Student: The site on this target, a DUF2249 domain-containing protein from Bacteroidota, poses a mixed chemical problem. Basic and acidic side chains sit close to a tyrosine and a proline, and a greasy patch lies further along. A binder has to answer charge with charge and still bury enough nonpolar surface. Here are the two chains, starting with the target.
Target sequence: MKTPQTLDVTLIEPRLKHPTIFEYFDALVPDESFIIDNDHDPKPLYYELLAERGDIFTWDYLEKGPERFKVSIRKNKVDPNSSASGAPSTDEQKAQLIKEKGVQFRCGN
Starting binder, 75 residues: SIRRVRELEREFRRVERVAVKIPEFRKELENMRRHLADVKRNPNDEELQDSFARVLRKLRREVRAMIRLLRRLSQ

Co-folded model of the target and the binder:
Amino acid sequence: MKTPQTLDVTLIEPRLKHPTIFEYFDALVPDESFIIDNDHDPKPLYYELLAERGDIFTWDYLEKGPERFKVSIRKNKVDPNSSASGAPSTDEQKAQLIKEKGVQFRCGN
Amino acid sequence: SIRRVRELEREFRRVERVAVKIPEFRKELENMRRHLADVKRNPNDEELQDSFARVLRKLRREVRAMIRLLRRLSQ
């Protein structure tokens, strides 16, 4: 699928907004995107996604109010020099340390 | 409200004082400082405040877990 899917967040029950959006994001392959469509600035979601998944996505406003906000959320391409073939990044080192020490840490990886 | 924003900032600063000593939290702290700045610029945005509160609760849990782990490793 090359056309990004648009998700109208105003149609999602408030308790299901977070899990639904995260499900769509997790289903993206690298360089894919989806669009969220809301009646107010979804900036709170940006910060939650950053906290839970890390800085692995691109957030672009396609429409920025006042009545409608549309944001393209793209999962970034995998860095070819990252963990698969090169030295691990600081986030990967932190995630490994947390796993080895038994601490749950959601800063990304 | 402005009062809630002040409370959230105070709670974050308490966690930050401990977390800043742990390098593993550096990036998350930077992200939360930007988040807090937006909360302060938009004191009537309850959704932004609620999001900050949720992320702060997550950070507090992670910091507590890390401290507990570090204490065990030093025992």
């Amino acid at each position: 699928m090359k056309t990004p899917q648009t998700l109208d967040v105003t149609l999602i029950e408030p308790r299901l907004k977070h899990p639904t959006i995260f499900e769509y994001f997790d289903a993206l392959v690298p360089d894919e995107s989806f669009i969220i469509d809301n009646d107010h600035d979804p900036k709170p979601l940006y910060y939650e996604l950053l906290a839970e998944r890390g800085d692995i996505f691109t957030w672009d406003y396609l429409e920025k109010g006042p009545e409608r906000f549309k944001v393209s959320i793209r999962k970034n391409k995998v860095d070819p020099n990252s963990s698969a073939s090169g030295a691990p990044s600081t986030d990967e080192q932190k995630a490994q340390l947390i796993k080895e020490k038994g601490v749950q840490f959601r800063c990304g990886n | 409200s402005i009062r809630r924003v002040r409370e959230l900032e105070r709670e974050f600063r308490r966690v930050e004082r401990v977390a800043v000593k742990i390098p593993e939290f550096r990036k998350e702290l930077e992200n939360m400082r930007r988040h807090l700045a937006d909360v302060k610029r938009n004191p009537n945005d309850e959704e932004l405040q609620d999001s900050f509160a949720r992320v702060l609760r997550k950070l507090r849990r992670e910091v507590r877990a890390m401290i507990r782990l570090l204490r065990r490793l030093s025992q």

Tutor: One caution first: every structure and every binding effect we discuss is computed, and none has been measured in a laboratory. In the starting model, binder helices 2 and 3 do most of the work. On helix 2, Asp38 pairs with target Lys43 and hydrogen-bonds to target Tyr47, His35 also packs against Tyr47, Asn31 meets Leu50, and Glu24 lies on Leu97. On helix 3, Leu48 covers Pro44 and Tyr47, Ser51 sits by Pro44 and Glu48, Arg54 pairs with Glu48, and Val55 and Lys58 reach Ala51 and Glu52. The starting binder is our first parent sequence.

Student: Take a double mutant in the middle of the interface, Asn31His on helix 2 with Ser51Glu on helix 3. Does it leave binding intact?

Tutor: No, it is predicted to impair binding severely. In the parent sequence, Asn31 packs on target Leu50, while the Ser51 side chain hydrogen-bonds to Glu48 and to the backbone of Pro44. The mutant gives no reliable model of the complex, so no new contacts can be read. One likely problem is that Glu51 brings a negative charge towards the target's own Glu48. The pair alone can't tell us which mutation does the harm. The parent stays.

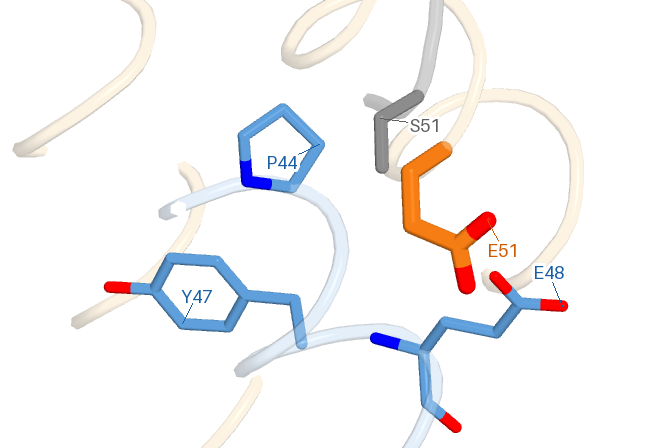
Ser51Glu in close-up, old side chain gray and new one orange, with target residues Pro44, Tyr47 and Glu48 in blue. These views use one predicted model apiece and draw its polar contacts as dashes; the discussion ignores those that don't recur across predictions.

Student: Rate Met66Tyr, late on helix 3, against the same parent: helps, hurts, or neutral?

Tutor: Neutral, by prediction. Met66 only grazes target Ile98, and Tyr66 only grazes neighbouring Leu97 after a shift in the pose. Swapping one marginal contact for another probably leaves little to gain or lose. The parent is unchanged.

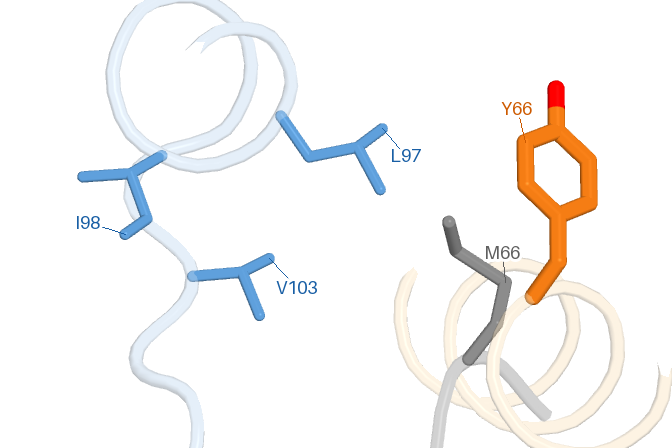
Met66Tyr in close-up, with target residues Leu97, Ile98 and Val103.

Student: Asp38 on helix 2 faces target Lys43 and Tyr47. Can I order Asp38Glu without worrying about losing binding?

Tutor: No, binding is expected to drop. Asp38 forms a salt bridge with Lys43, and it hydrogen-bonds to Tyr47 and packs on it. Glu38 keeps both Tyr47 contacts but loses the salt bridge as the pose shifts. The charge is the same and the side chain is longer, so the extra length probably suits this spot less well. The parent stays as it was.

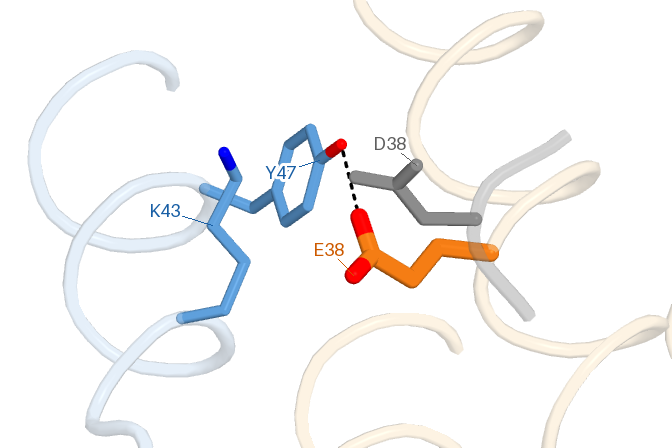
Asp38Glu in close-up, with target residues Lys43 and Tyr47.

Student: Next, a double mutant: Val20Arg near the end of helix 1 and Glu24Tyr near the start of helix 2. Does it sacrifice binding strength?

Tutor: No, predicted strength improves, and this mutant becomes the new parent sequence. Glu24 lies on target Leu97, a poor partner for a charged side chain. Tyr24 packs on Pro88 instead, in a shifted pose. Residue 20 has no steady target contact before or after. Removing the acid from a greasy surface may be what helps, but the two mutations arrive together, so neither can claim the gain.

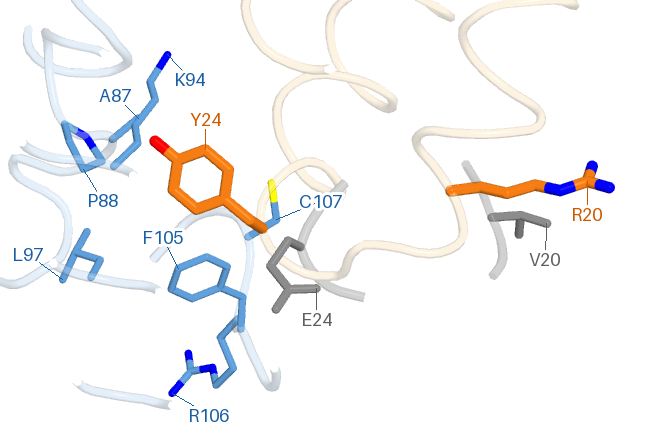
Glu24Tyr and Val20Arg in close-up, with target residues Ala87, Pro88, Lys94, Leu97, Phe105, Arg106 and Cys107.

Student: Now Ser51Glu by itself, on the new parent. Would you be able to tell me whether it damages the interface between this binder and the target?

Tutor: Yes, binding likely suffers, and by a large margin in the prediction. Ser51 packs on target Pro44 and Glu48, and with Glu51 the model again fails to settle on a trustworthy complex. Like charges at Glu51 and Glu48 remain the plausible reason. This mutation alone is enough for a heavy loss, so the earlier double mutant tells us little about Asn31His. The parent is kept.

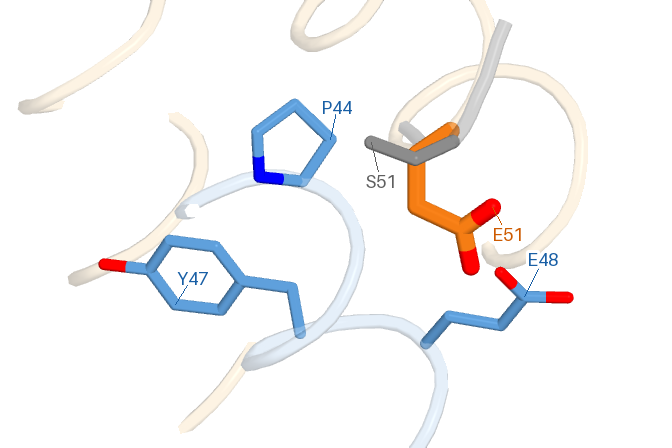
Ser51Glu in close-up on the new parent, with target residues Pro44, Tyr47 and Glu48.

Student: Does the double mutant Pro23Val and Phe25Met, at the start of helix 2, leave binding intact?

Tutor: No, it is predicted to impair binding badly. Yet neither position has a steady target contact, in the parent or in the mutant, although the pose shifts. The contacts therefore don't explain the loss. The residues may matter to the binder's own shape, but that is a guess, and the two effects can't be separated. The parent remains.

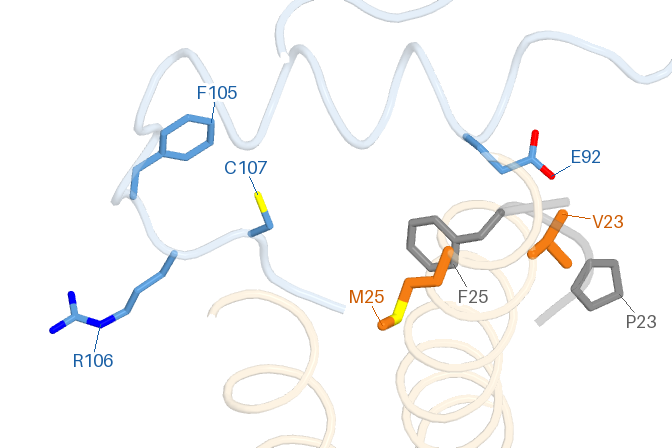
Pro23Val and Phe25Met in close-up, with target residues Glu92, Phe105, Arg106 and Cys107.

Student: Back to position 24, with Tyr24Gln plus Glu62Asp on helix 3. Rate the pair: helps, hurts, or neutral?

Tutor: Neutral, as modelled. Tyr24 packs on target Pro88, whereas Gln24 makes only glancing contact with Gly86, Leu97 and Lys101. Glu62 has no steady contact, and Asp62 merely brushes Ala87. Gln is polar but uncharged, so position 24 may not strictly need an aromatic ring, though a small effect from Glu62Asp could be hiding a cost. The parent doesn't change.

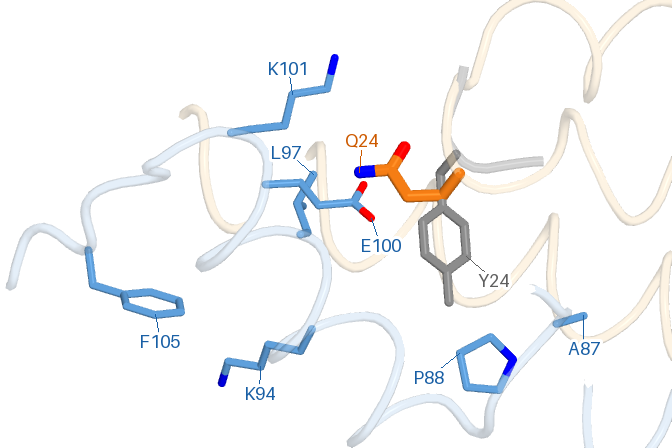
Tyr24Gln in close-up, with target residues Ala87, Pro88, Lys94, Leu97, Glu100, Lys101 and Phe105.

Student: Can I order Tyr24Phe, which keeps the ring and drops the hydroxyl, without worrying about losing binding?

Tutor: Yes, binding is predicted to hold steady. Tyr24 rests on target Pro88, and Phe24 spreads over Ala87, Pro88 and Leu97 in a shifted pose. The added contacts bring no predicted gain, and the hydroxyl seems dispensable. Tyr24 stays in the parent.

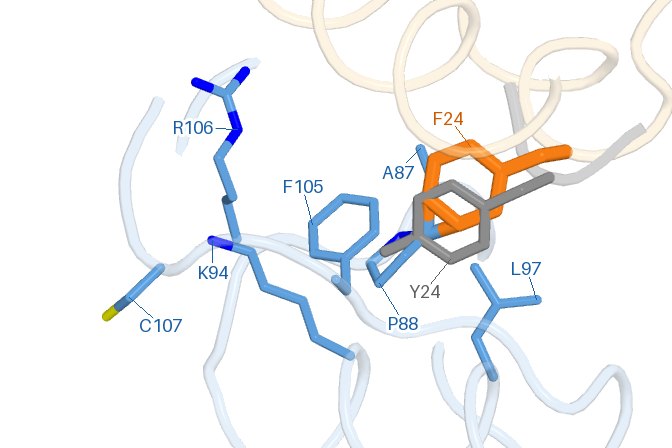
Tyr24Phe in close-up, with target residues Ala87, Pro88, Lys94, Leu97, Phe105, Arg106 and Cys107.

Student: Asp38Asn keeps the size of Asp38 almost exactly but removes its charge. Does it sacrifice binding strength?

Tutor: Yes, strength is sacrificed, and heavily, according to the prediction. Asp38 holds target Lys43 in a salt bridge and also hydrogen-bonds to Tyr47. With Asn38, no dependable model of the complex emerges. A neutral side chain can't form that salt bridge, which is the likely reason. Glu38, which kept the charge, cost less on the earlier parent. Asp38 stays.

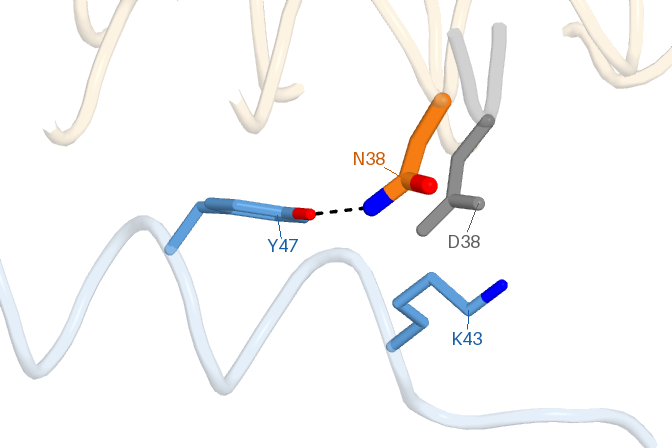
Asp38Asn in close-up, with target residues Lys43 and Tyr47.

Student: Leu48 sits near the start of helix 3, over target Pro44 and Tyr47. Would you be able to tell me whether Leu48Trp damages the interface?

Tutor: No, it likely benefits binding, and the mutant becomes the new parent sequence. Trp48 keeps the contacts with Pro44 and Tyr47 and adds Lys43. The pose shifts, and elsewhere Arg34 now packs on Tyr47 and Met66 on Leu97. The larger aromatic side chain probably covers more of this surface, though the contacts gained at a distance may contribute too.

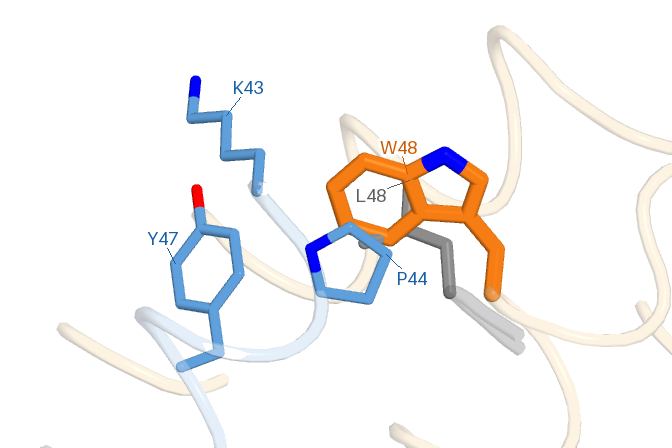
Leu48Trp in close-up, with target residues Lys43, Pro44 and Tyr47.

Student: On this parent, does Lys21Arg, at the end of helix 1, leave binding intact?

Tutor: Yes, predicted binding is essentially untouched. Residue 21 has no steady target contact either way, despite a shift in the pose. The swap also keeps the positive charge, so little change is unsurprising. The parent stays.

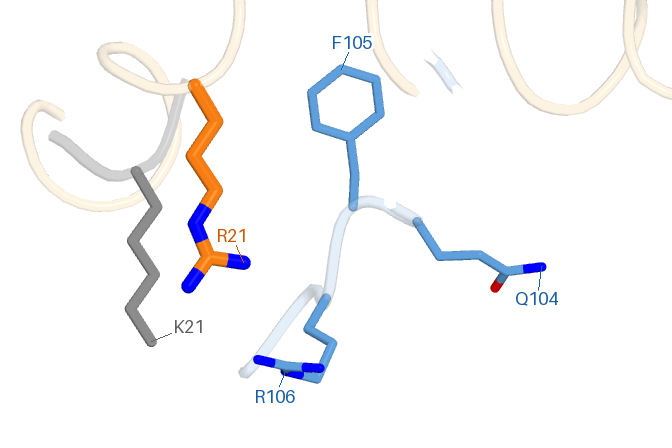
Lys21Arg in close-up, with target residues Gln104, Phe105 and Arg106.

Student: Rate Pro23Lys, at the start of helix 2: helps, hurts, or neutral?

Tutor: Hurts, according to the prediction. Neither Pro23 nor Lys23 steadily touches the target. The pose shifts, and Met66 loses its packing on target Leu97, but whether that accounts for the drop is unclear. Lys lacks proline's rigid ring, so a change in the binder's own shape is possible, though the contacts can't show it. Pro23 is retained.

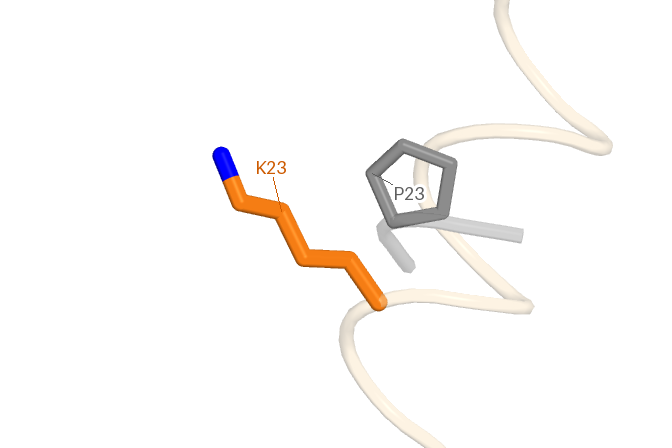
Pro23Lys in close-up, with the old binder laid onto the new pose and no target residue close enough to be drawn.

Student: Met66 now packs on Leu97, which it didn't do in the starting model. Can I order Met66Tyr here without worrying about losing binding?

Tutor: Yes, binding is expected to hold steady. Tyr66 has no steady target contact, so the packing on Leu97 disappears as the pose shifts, yet the predicted strength stays about the same. That contact is probably worth little, which also makes it a weak explanation for the Pro23Lys loss. The parent keeps Met66.

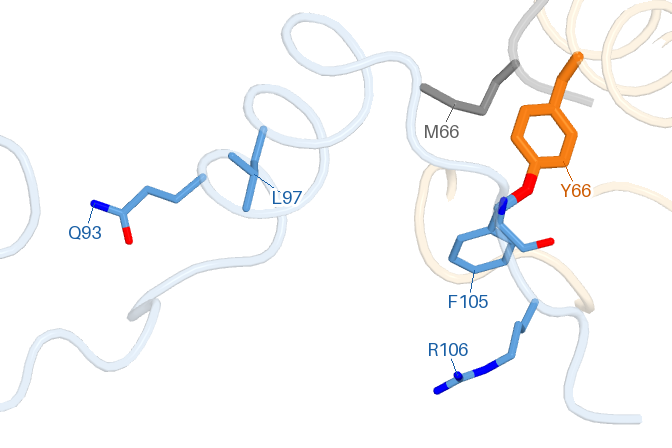
Met66Tyr in close-up on the current parent, with target residues Gln93, Leu97, Phe105 and Arg106.

Student: Does pairing Lys21Arg with Ile22Leu, in the loop between helices 1 and 2, sacrifice binding strength?

Tutor: No, strength is preserved in the prediction. Residue 21 again has no steady contact. Ile22 just grazes target Leu97, and Leu22 loses even that in the shifted pose. Both swaps keep the character of the side chain, charged or greasy, which fits the flat result. The parent carries on.

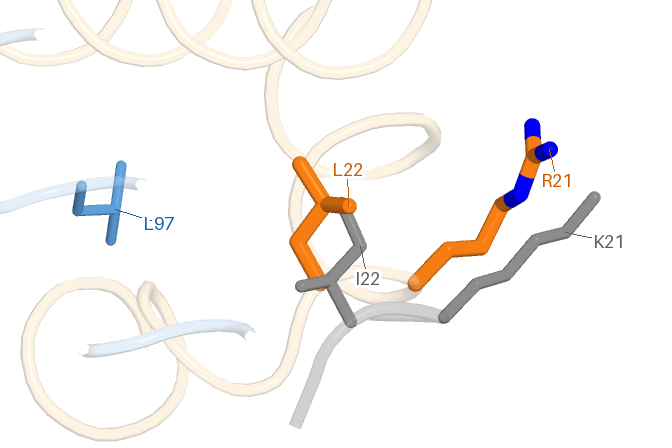
Ile22Leu and Lys21Arg in close-up, with target residue Leu97.

Student: Would you be able to tell me whether Ala65Glu, late on helix 3, damages the interface?

Tutor: No, binding likely holds. Ala65 has no steady target contact, while Glu65 packs on Phe105. Meanwhile the pose shifts and Met66 lets go of Leu97. An acid on an aromatic ring is not an obviously strong pairing, so the lack of a gain is reasonable. The parent is unchanged.

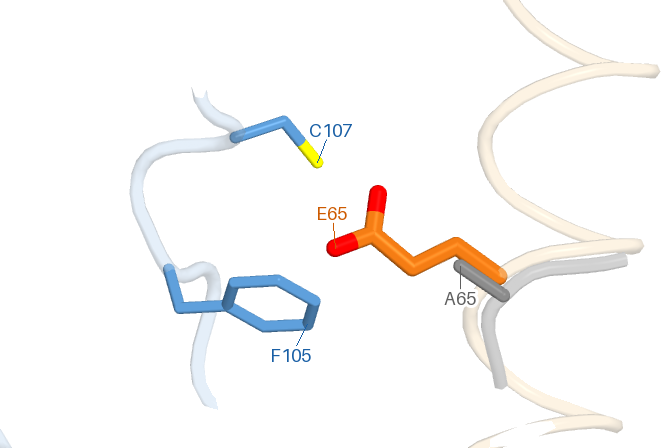
Ala65Glu in close-up, with target residues Phe105 and Cys107.

Student: Arg34, on helix 2, packs on target Tyr47. Does Arg34Lys leave binding intact?

Tutor: Yes, it is essentially untouched in the prediction. Lys34 still packs on Tyr47, and the hydrogen bond to Tyr47 comes from the binder's backbone, so it survives the swap. The pose shifts: Met66 moves from Leu97 to Ile98, and Leu69 picks up Asp91 and Ala95. Keeping a long, positive side chain is probably enough here. Arg34 stays in the parent.

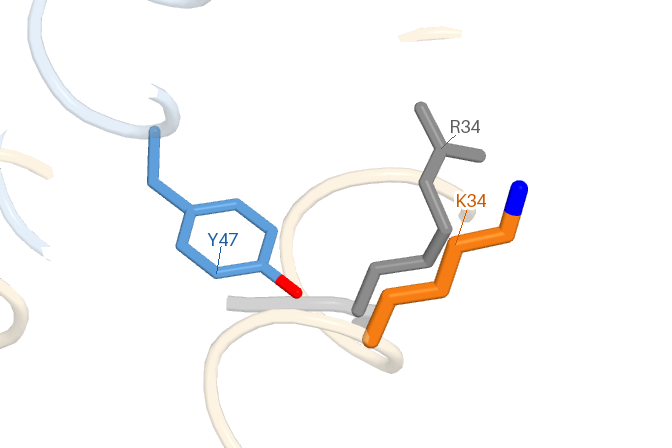
Arg34Lys in close-up, with target residue Tyr47.

Student: So which sequence comes out best overall?

Tutor: The parent we have just been using, which is the starting binder with Val20Arg, Glu24Tyr and Leu48Trp. It is predicted to bind far better than the start, with a confidently modelled interface. In that final model, Tyr24 packs on target Gln93 and Leu97.
Final binder: SIRRVRELEREFRRVERVARKIPYFRKELENMRRHLADVKRNPNDEEWQDSFARVLRKLRREVRAMIRLLRRLSQ

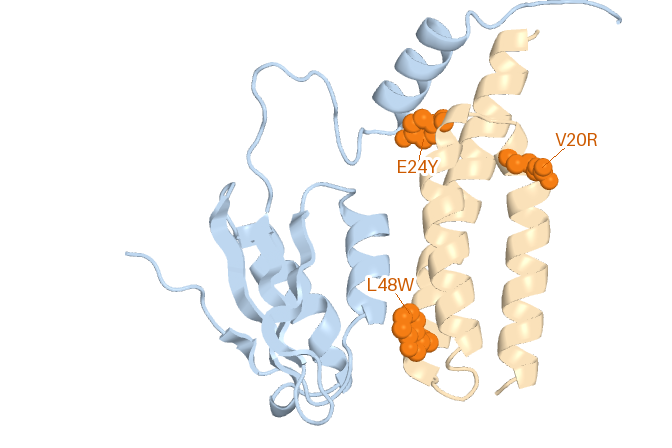
The whole final complex, target pale blue and binder pale orange, with the side chains that differ from the start as orange spheres.

Student: What does this target want from a binder, then?

Tutor: The predictions favor a short acid at position 38, facing Lys43: Glu costs binding and Asn costs much more. At 48 they favor a broad aromatic, with Trp over Leu against Lys43, Pro44 and Tyr47. At 51 they favor small, polar Ser beside Glu48, and Glu there should be avoided. At 24, uncharged Tyr, Phe and Gln all score alike, Gln having been tried only alongside Glu62Asp. Avoiding an acid there looks sensible, but Glu24 was replaced only together with Val20Arg, so that lesson is tentative.

Position 34 accepts Arg or Lys against Tyr47. Pro23 is best left alone even though it doesn't touch the target: Lys hurts, and Val hurts badly when combined with Phe25Met. Positions 21, 65 and 66 tolerate the changes tried. Asn31, His35, Glu47, Arg54, Val55 and Lys58 also line the modelled interface, but no mutant isolates any of them, so their importance is inferred from contacts alone.